Minibinder variants against an Actinomycetes nicotinamidase-related amidase

The target is a nicotinamidase-related amidase from Actinomycetes.

Target sequence: MPTMIISMTTALVLIDLMPRIIALPVAPHSGQQVLERCGRLAKAFRANDHPVVLVRVERPNVSEQPPGSDFADGLVQPDDIVVVKRTIGAFHNTDLHDQLQSRGVNTLVLAGLVTTMGVESTARAASDYGYELEFVADAMSGLAAEEHKFTIEKIFPRFGKVQNTDAYDH

Starting binder sequence: NEYDELFEAYLKHLKELAKKGYITKEEFEKMKKVFEEYKKLAKIGDPKDAFYKFSHKIFRNVVIRVDH

The two are predicted to dock like this:
């Protein structure tokens, strides 16, 4: 009997791990802690042949991006998917959805900077598209620890599973 | 009180960003004006609300550069 191949895959989506954003005074986790944990996630996803999406933001209406607008050194690997956004959320006016659909992705694992802005905006758009969502709470950080905590405890559980980096160390 | 410390720590951090070149001197001076504006609002109103609005405005200027 022929086997029906249904491509069900989970993609890691890392938001704005760029030097100038990593350097912001985020809380409760430092930008450097978030970067380190996202690096662990990316390594684990690649090792299991799951897509890794790296999102960076560009300022609209400038001829040159400010220093620190590239990905953090050593983050990007050759097979990673790169998405450049010009808004808070990663789906708006980008090819993110098309890239995910072409790979049969139905589940997104979200991490990066910052919890209440790019991460939450991307999550809400992803939910509208019908993706299943997982949130790596210790691989995110917010503009204030109180905002991050509220979002992790009260908002993200309404959209998907809340996990920590250690859940993905396989 | 605790928000006074947060405001000052944030300004110190912005100075470090400028030293690293992640924001320009001109951008830092604009952000310093925003800092002064919201410190005044914190003094006459709700310091928690003022700090959160300040930090959000700075974030948008660093990330997107949202104009008025």
């Amino acid at each position: 009997m022929p086997t029906m191949i249904i491509s069900m895959t989970t993609a890691l989506v890392l938001i704005d791990l760029m030097p100038r954003i990593i350097a912001l005074p985020v809380a409760p986790h430092s930008g450097q802690q978030v970067l380190e944990r996202c690096g662990r996630l990316a390594k684990a996803f690649r090792a299991n042949d799951h897509p890794v999406v790296l999102v960076r933001v560009e300022r609209p209406n400038v001829s040159e991006q400010p220093p620190g607008s590239d990905f953090a050194d050593g983050l990007v690997q050759p097979d990673d998917i790169v998405v450049v956004k010009r808004t808070i959320g990663a789906f708006h006016n980008t090819d993110l959805h098309d890239q995910l659909q072409s790979r049969g992705v139905n589940t997104l694992v979200l991490a990066g900077l910052v919890t209440t802005m790019g991460v939450e905006s991307t999550a809400r758009a992803a939910s509208d598209y019908g993706y299943e969502l997982e949130f790596v709470a210790d691989a995110m950080s917010g503009l204030a620890a109180e905002e991050h905590k509220f979002t992790i405890e009260k908002i993200f559980p309404r959209f998907g599973k809340v996990q920590n980096t250690d859940a993905y160390d396989h | 009180n605790e928000y006074d410390e947060l405001f000052e720590a944030y300004l110190k951090h912005l100075k470090e960003l400028a030293k690293k070149g992640y924001i320009t001197k001109e951008e830092f001076e604009k952000m310093k004006k925003v800092f002064e504006e919201y410190k005044k609002l914190a003094k006459i109103g709700d310091p928690k609300d003022a700090f959160y609005k300040f930090s959000h405005k700075i974030f948008r200027n660093v990330v997107i550069r949202v104009d008025h």

All structures and changes in binding described here are computed predictions, and none has been checked by experiment.

(1) Q: What does G21V, in a binder loop, do to the starting design, our first baseline? A: It is predicted to be deleterious. G21 only grazes target P67, yet with valine the binder cannot be placed reliably. The loop may accommodate a β-branched residue poorly, and glycine stays.

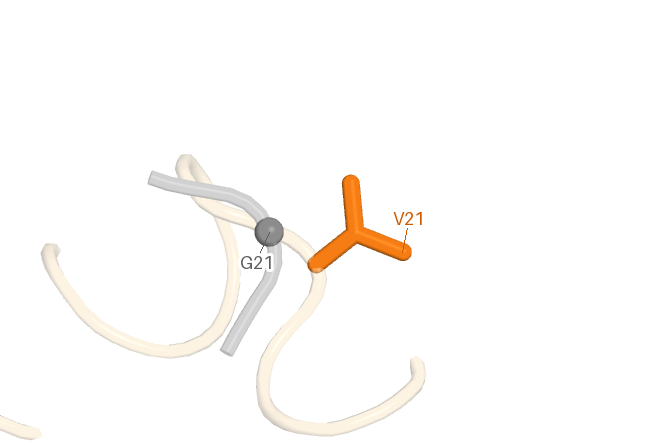
G21V is shown with no target residue near enough to draw; close-ups have the old side chain in gray, the new in orange and target residues in blue. In every panel, a dashed line is a polar contact in that particular model; some don't hold up in repeat predictions, and the text doesn't count them.

(2) Q: How does L17F/Y22R, in helix 1 and the following loop, fare? A: This is a poorer predicted binder, and it is dropped. In the baseline, L17 meets target A23, while Y22 lies against target P19, R20, A23, P67 and G68. The variant has no dependable binding geometry. Arginine might be repelled by target R20, but either mutation could be responsible.

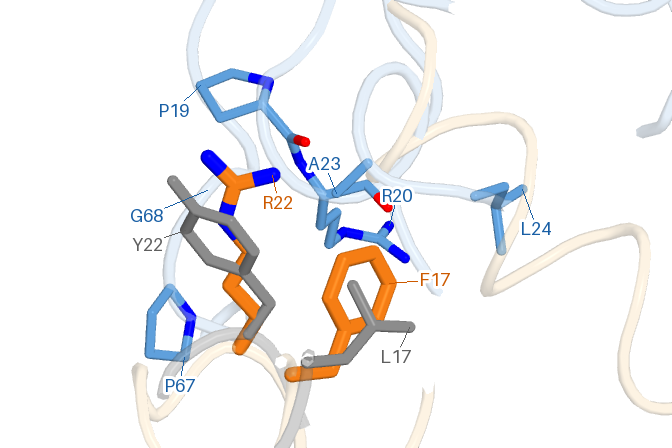
L17F/Y22R is overlaid on the baseline pose beside target P19, R20, A23, L24, P67 and G68.

(3) Q: What follows from Y3F, which removes a hydroxyl in helix 1? A: It is predicted to be neutral. Y3 brushes target E146, and phenylalanine makes no lasting contact, so little seems to be at stake. The baseline stands.

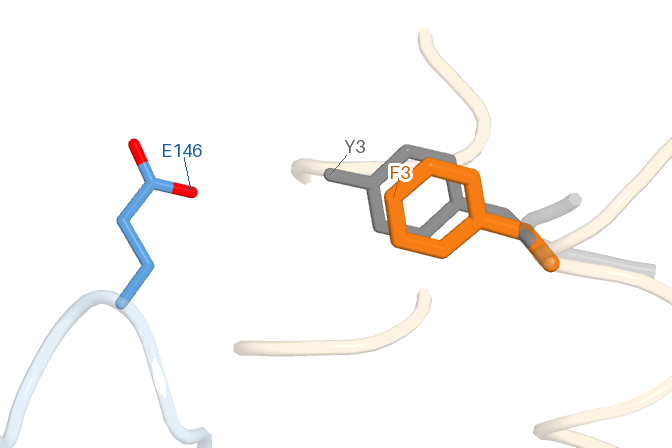
Y3F is shown beside target E146.

(4) Q: What about K48N/V62Q, both in helix 3? A: Predicted affinity is lower, so neither is kept. K48 forms a salt bridge with target E146, while V62 touches target L24 and makes backbone hydrogen bonds to target R20 and R59. The variant's placement is uncertain, and the cost could come from the lost charge, the lost hydrophobic side chain or both.

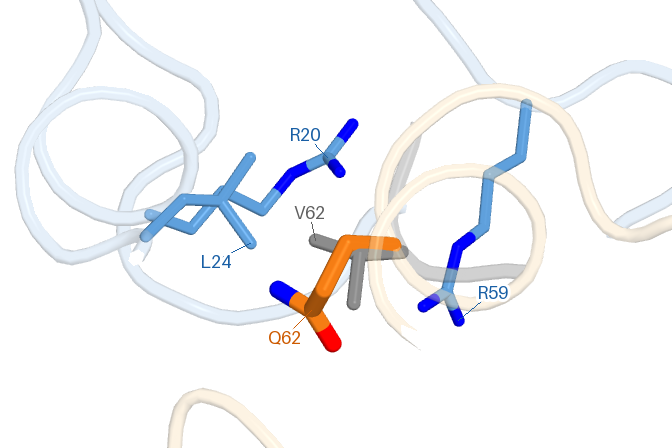
V62Q appears with target R20, L24 and R59.

(5) Q: How does the loop respond to G21M? A: Predicted binding is essentially unchanged. Methionine skims target P67 as glycine does, and binder I64 gains contact with target V57. Glycine is retained but looks dispensable, which suggests that valine's difficulty is its branching near the backbone.

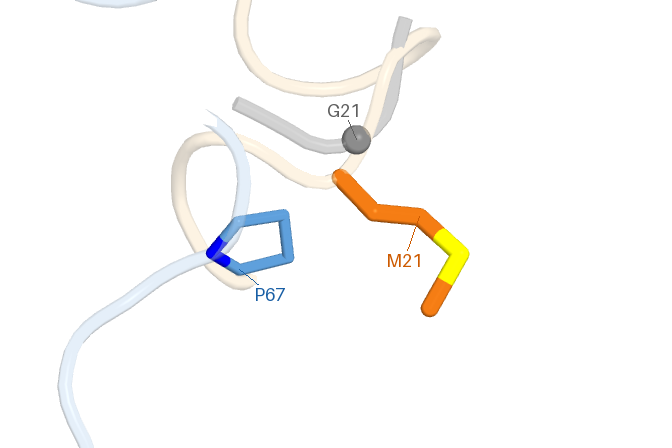
G21M is drawn next to target P67.

(6) Q: What comes of H13V/R65W, in helix 1 and the tail? A: The pair is predicted to be neutral and is not adopted. Valine keeps the contact with target P25. Tryptophan still rests on target R59, without arginine's like charge. Meanwhile binder L17 leaves target A23, and binder V62 loses its backbone hydrogen bond to target R59, so gains and losses may cancel.

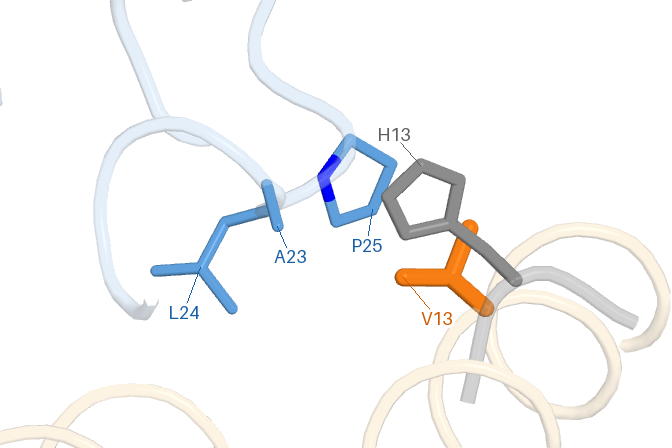
H13V is shown with target A23, L24 and P25.

(7) Q: And H13A/S55F, in helices 1 and 3? A: It is predicted to diminish binding, leaving the baseline in place. H13 sits against target P25 and S55 lies at the edge of target L143, but the variant yields no trustworthy pose. Phenylalanine may be too bulky there, though the two effects cannot be separated.

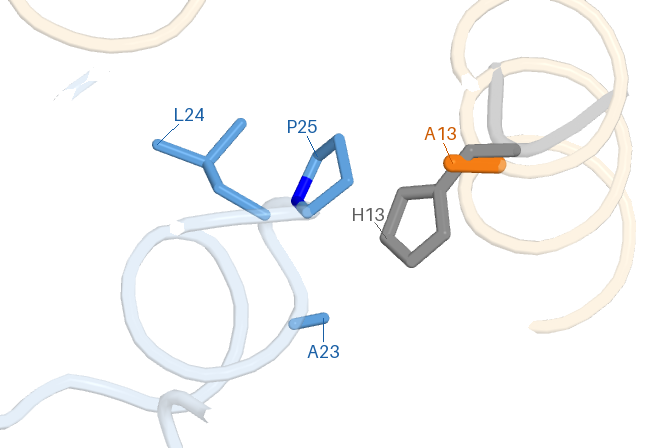
H13A appears alongside target A23, L24 and P25.

(8) Q: What does Y10W do in helix 1? A: It is predicted to be beneficial and enters the baseline. Tyrosine contacts target P25, whereas tryptophan reaches both P25 and L143. The larger ring plausibly buries more nonpolar surface. Elsewhere, binder Y52 settles against target E146, and binder R65 moves away from the charge of target R59. Binder L17 loses target A23, and binder V62 loses its backbone bond to target R59.

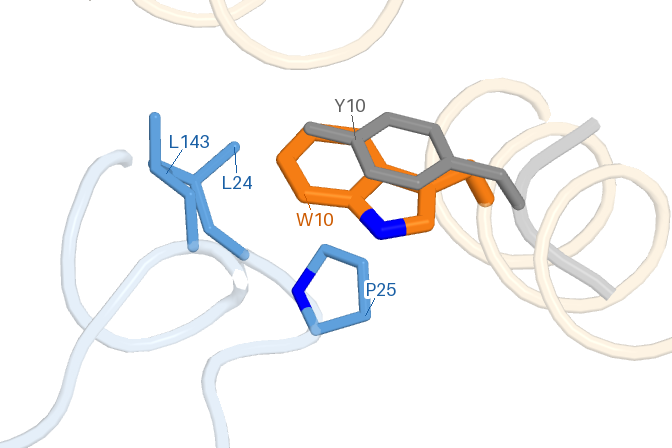
Y10W is shown with target L24, P25 and L143.

(9) Q: How does H13F, one turn along, compare? A: Predicted affinity is about the same, and histidine stays. In this baseline, H13 touches target P25 and hydrogen-bonds to the backbone of target A23. Phenylalanine exchanges that bond for packing across target A23, L24 and P25, while L24 gains binder W10 and loses binder V62. It looks like an even trade.

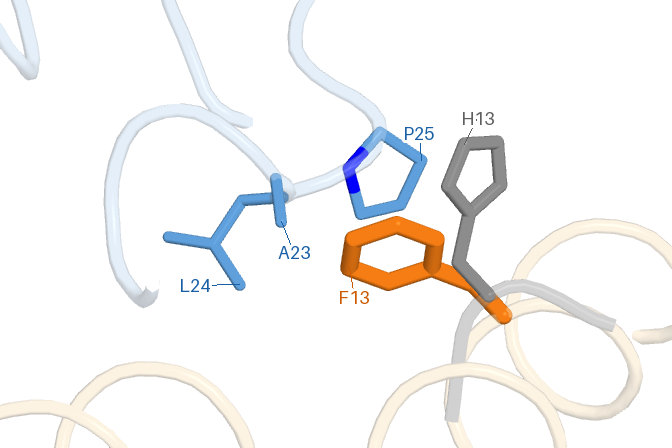
H13F is drawn with target A23, L24 and P25.

(10) Q: What is the effect of F59E in helix 3? A: The variant is a poorer predicted binder and is set aside. F59 nestles among target L24, V114, M117 and L143, of which glutamate keeps only L143. A carboxylate probably suits this hydrophobic patch badly, since it covers less surface and is costly to remove from water.

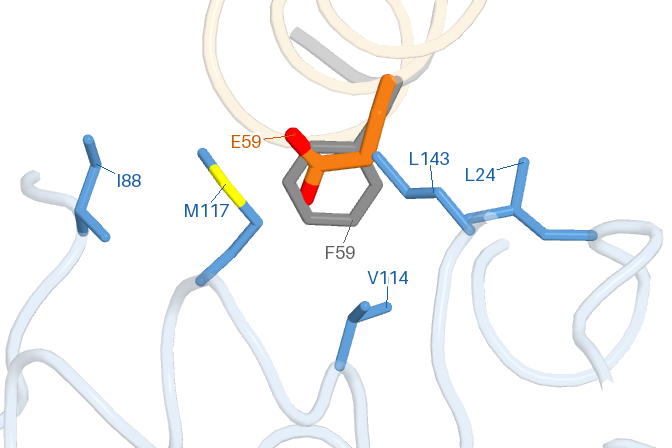
F59E appears among target L24, I88, V114, M117 and L143.

(11) Q: What about I64F, at the end of helix 3? A: It is predicted to boost binding greatly and is carried forward. Isoleucine contacts target P60, T87 and I88. Phenylalanine keeps the latter two, trades P60 for target V57 and adds a backbone hydrogen bond to target R59. Binder L17 and V62 also recover their links to target A23 and R59, respectively. The ring may fill this site more fully and seat the nearby backbone better.

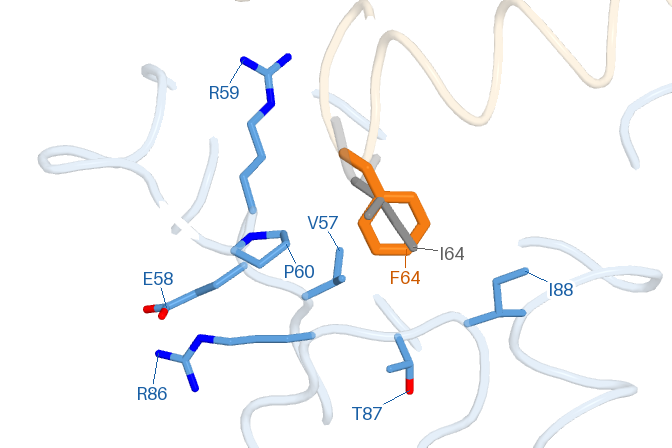
I64F is shown with target V57, E58, R59, P60, R86, T87 and I88.

(12) Q: How does Y52W in helix 3 fare? A: It is predicted to be neutral and is not kept. Tyrosine leans on target A144 and hydrogen-bonds to target E146, while tryptophan moves both kinds of contact to target E147. The arrangements appear comparable.

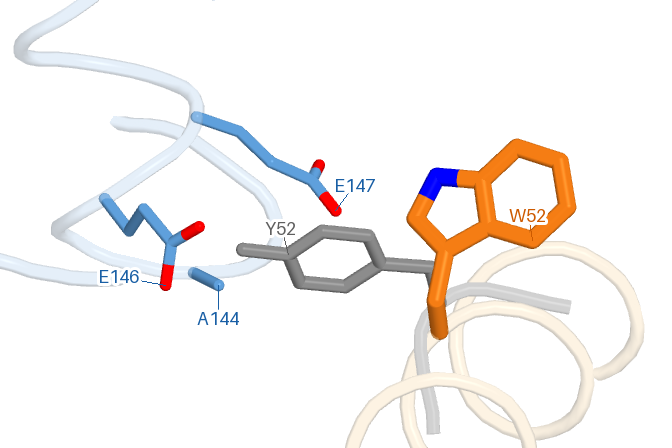
Y52W is drawn beside target A144, E146 and E147.

(13) Q: What happens with F59Y in the same helix? A: Predicted affinity holds level, and F59 remains. Both rings contact target L24, V114, M117 and L143. Taken with F59E, this suggests that the patch favors an aromatic ring and can tolerate a hydroxyl on it.

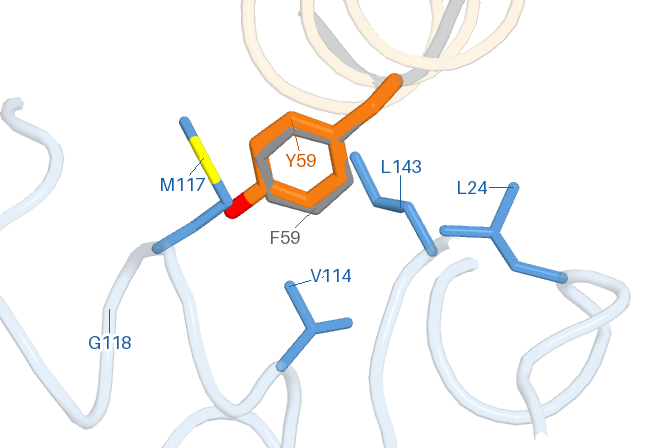
F59Y appears with target L24, V114, M117, G118 and L143.

(14) Q: What does S55F/V63I, also in helix 3, bring? A: Predicted affinity is far lower, and the variant is discarded. S55 scarcely reaches target L143, while V63 fits against target I21 and V57 and makes a backbone hydrogen bond to target R20. No reliable pose emerges. Both mutations add bulk, so crowding is plausible. S55F is shared with variant 7, which makes it a suspect without isolating its effect.

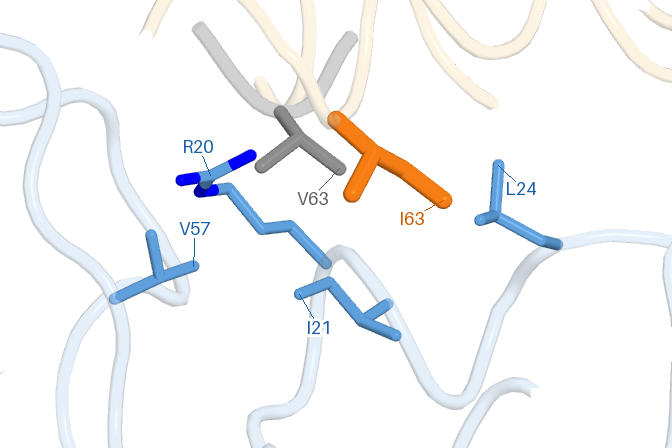
V63I is shown with target R20, I21, L24 and V57.

(15) Q: How does Y22H in the loop compare? A: It is predicted to be deleterious, so tyrosine stays. Y22 spans target P19, R20, A23, P67 and G68, whereas histidine engages only R20, through packing and a backbone hydrogen bond. That bond apparently cannot replace the larger ring's coverage.

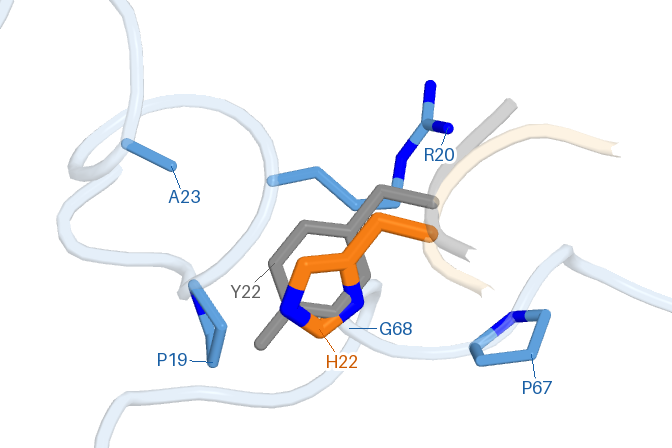
Y22H is drawn with target P19, R20, A23, P67 and G68.

(16) Q: What does R65G do in the tail? A: It gives a better predicted binder, which becomes the baseline. Here R65 hydrogen-bonds to the backbone of target N61. Glycine merely grazes target R59, but binder V63 gains a backbone hydrogen bond to that residue. Glycine's flexibility may help the main chain settle, something the tryptophan of variant 6 would not offer.

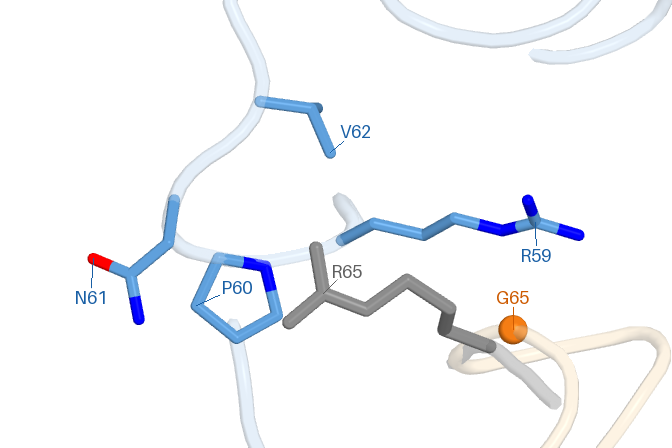
R65G appears with target R59, P60, N61 and V62.

(17) Q: What comes of H13A/Y52L, in helices 1 and 3? A: The pair is predicted to be beneficial and is kept. Alanine still touches target P25. Leucine retains target E147 but gives up tyrosine's contacts with target A144 and E146. In turn, E146 gains a hydrogen bond from binder Y3 and packing from binder K48, while binder Y22 and V62 lose target A23 and L24, respectively. Smaller side chains may let the helices resettle, but neither mutation can be credited alone.

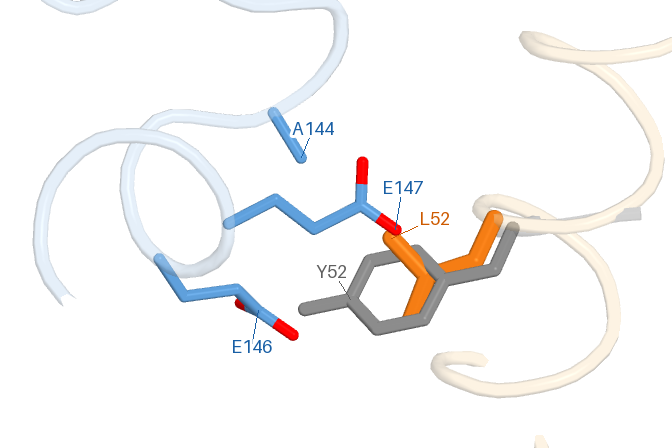
Y52L is shown beside target A144, E146 and E147.

The best design overall carries Y10W/H13A/Y52L/I64F/R65G and has a confidently modelled interface, with predicted affinity far above that of the start.

Final binder sequence: NEYDELFEAWLKALKELAKKGYITKEEFEKMKKVFEEYKKLAKIGDPKDAFLKFSHKIFRNVVFGVDH

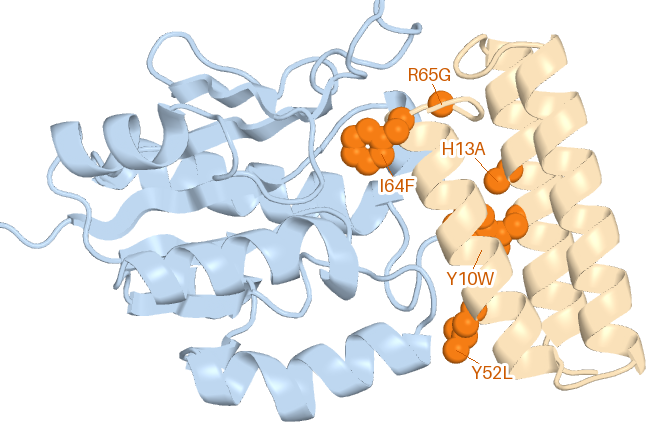
The whole final complex shows the target in pale blue and the binder in pale orange, with side chains that differ from the start as orange spheres.

What does this target want from a binder? The predictions favor aromatic side chains at four binder positions: tryptophan at 10 across target L24, P25 and L143; tyrosine at 22 against target P19, R20, P67 and G68; phenylalanine or tyrosine at 59 on target L24, V114, M117 and L143; and phenylalanine at 64 on target V57, T87 and I88.

Around these, the favored model keeps binder V62 and V63, whose backbones bond to target R20 and R59, and salt bridges from binder E27 to target R59 and from binder K48 to target E146. The predictions also favor glycine at binder position 65 and, as a pair, alanine at 13 with leucine at 52. They argue against glutamate at 59, histidine at 22 and valine at 21. L17F/Y22R, K48N/V62Q and both pairs containing S55F are disfavored too, though only as combinations.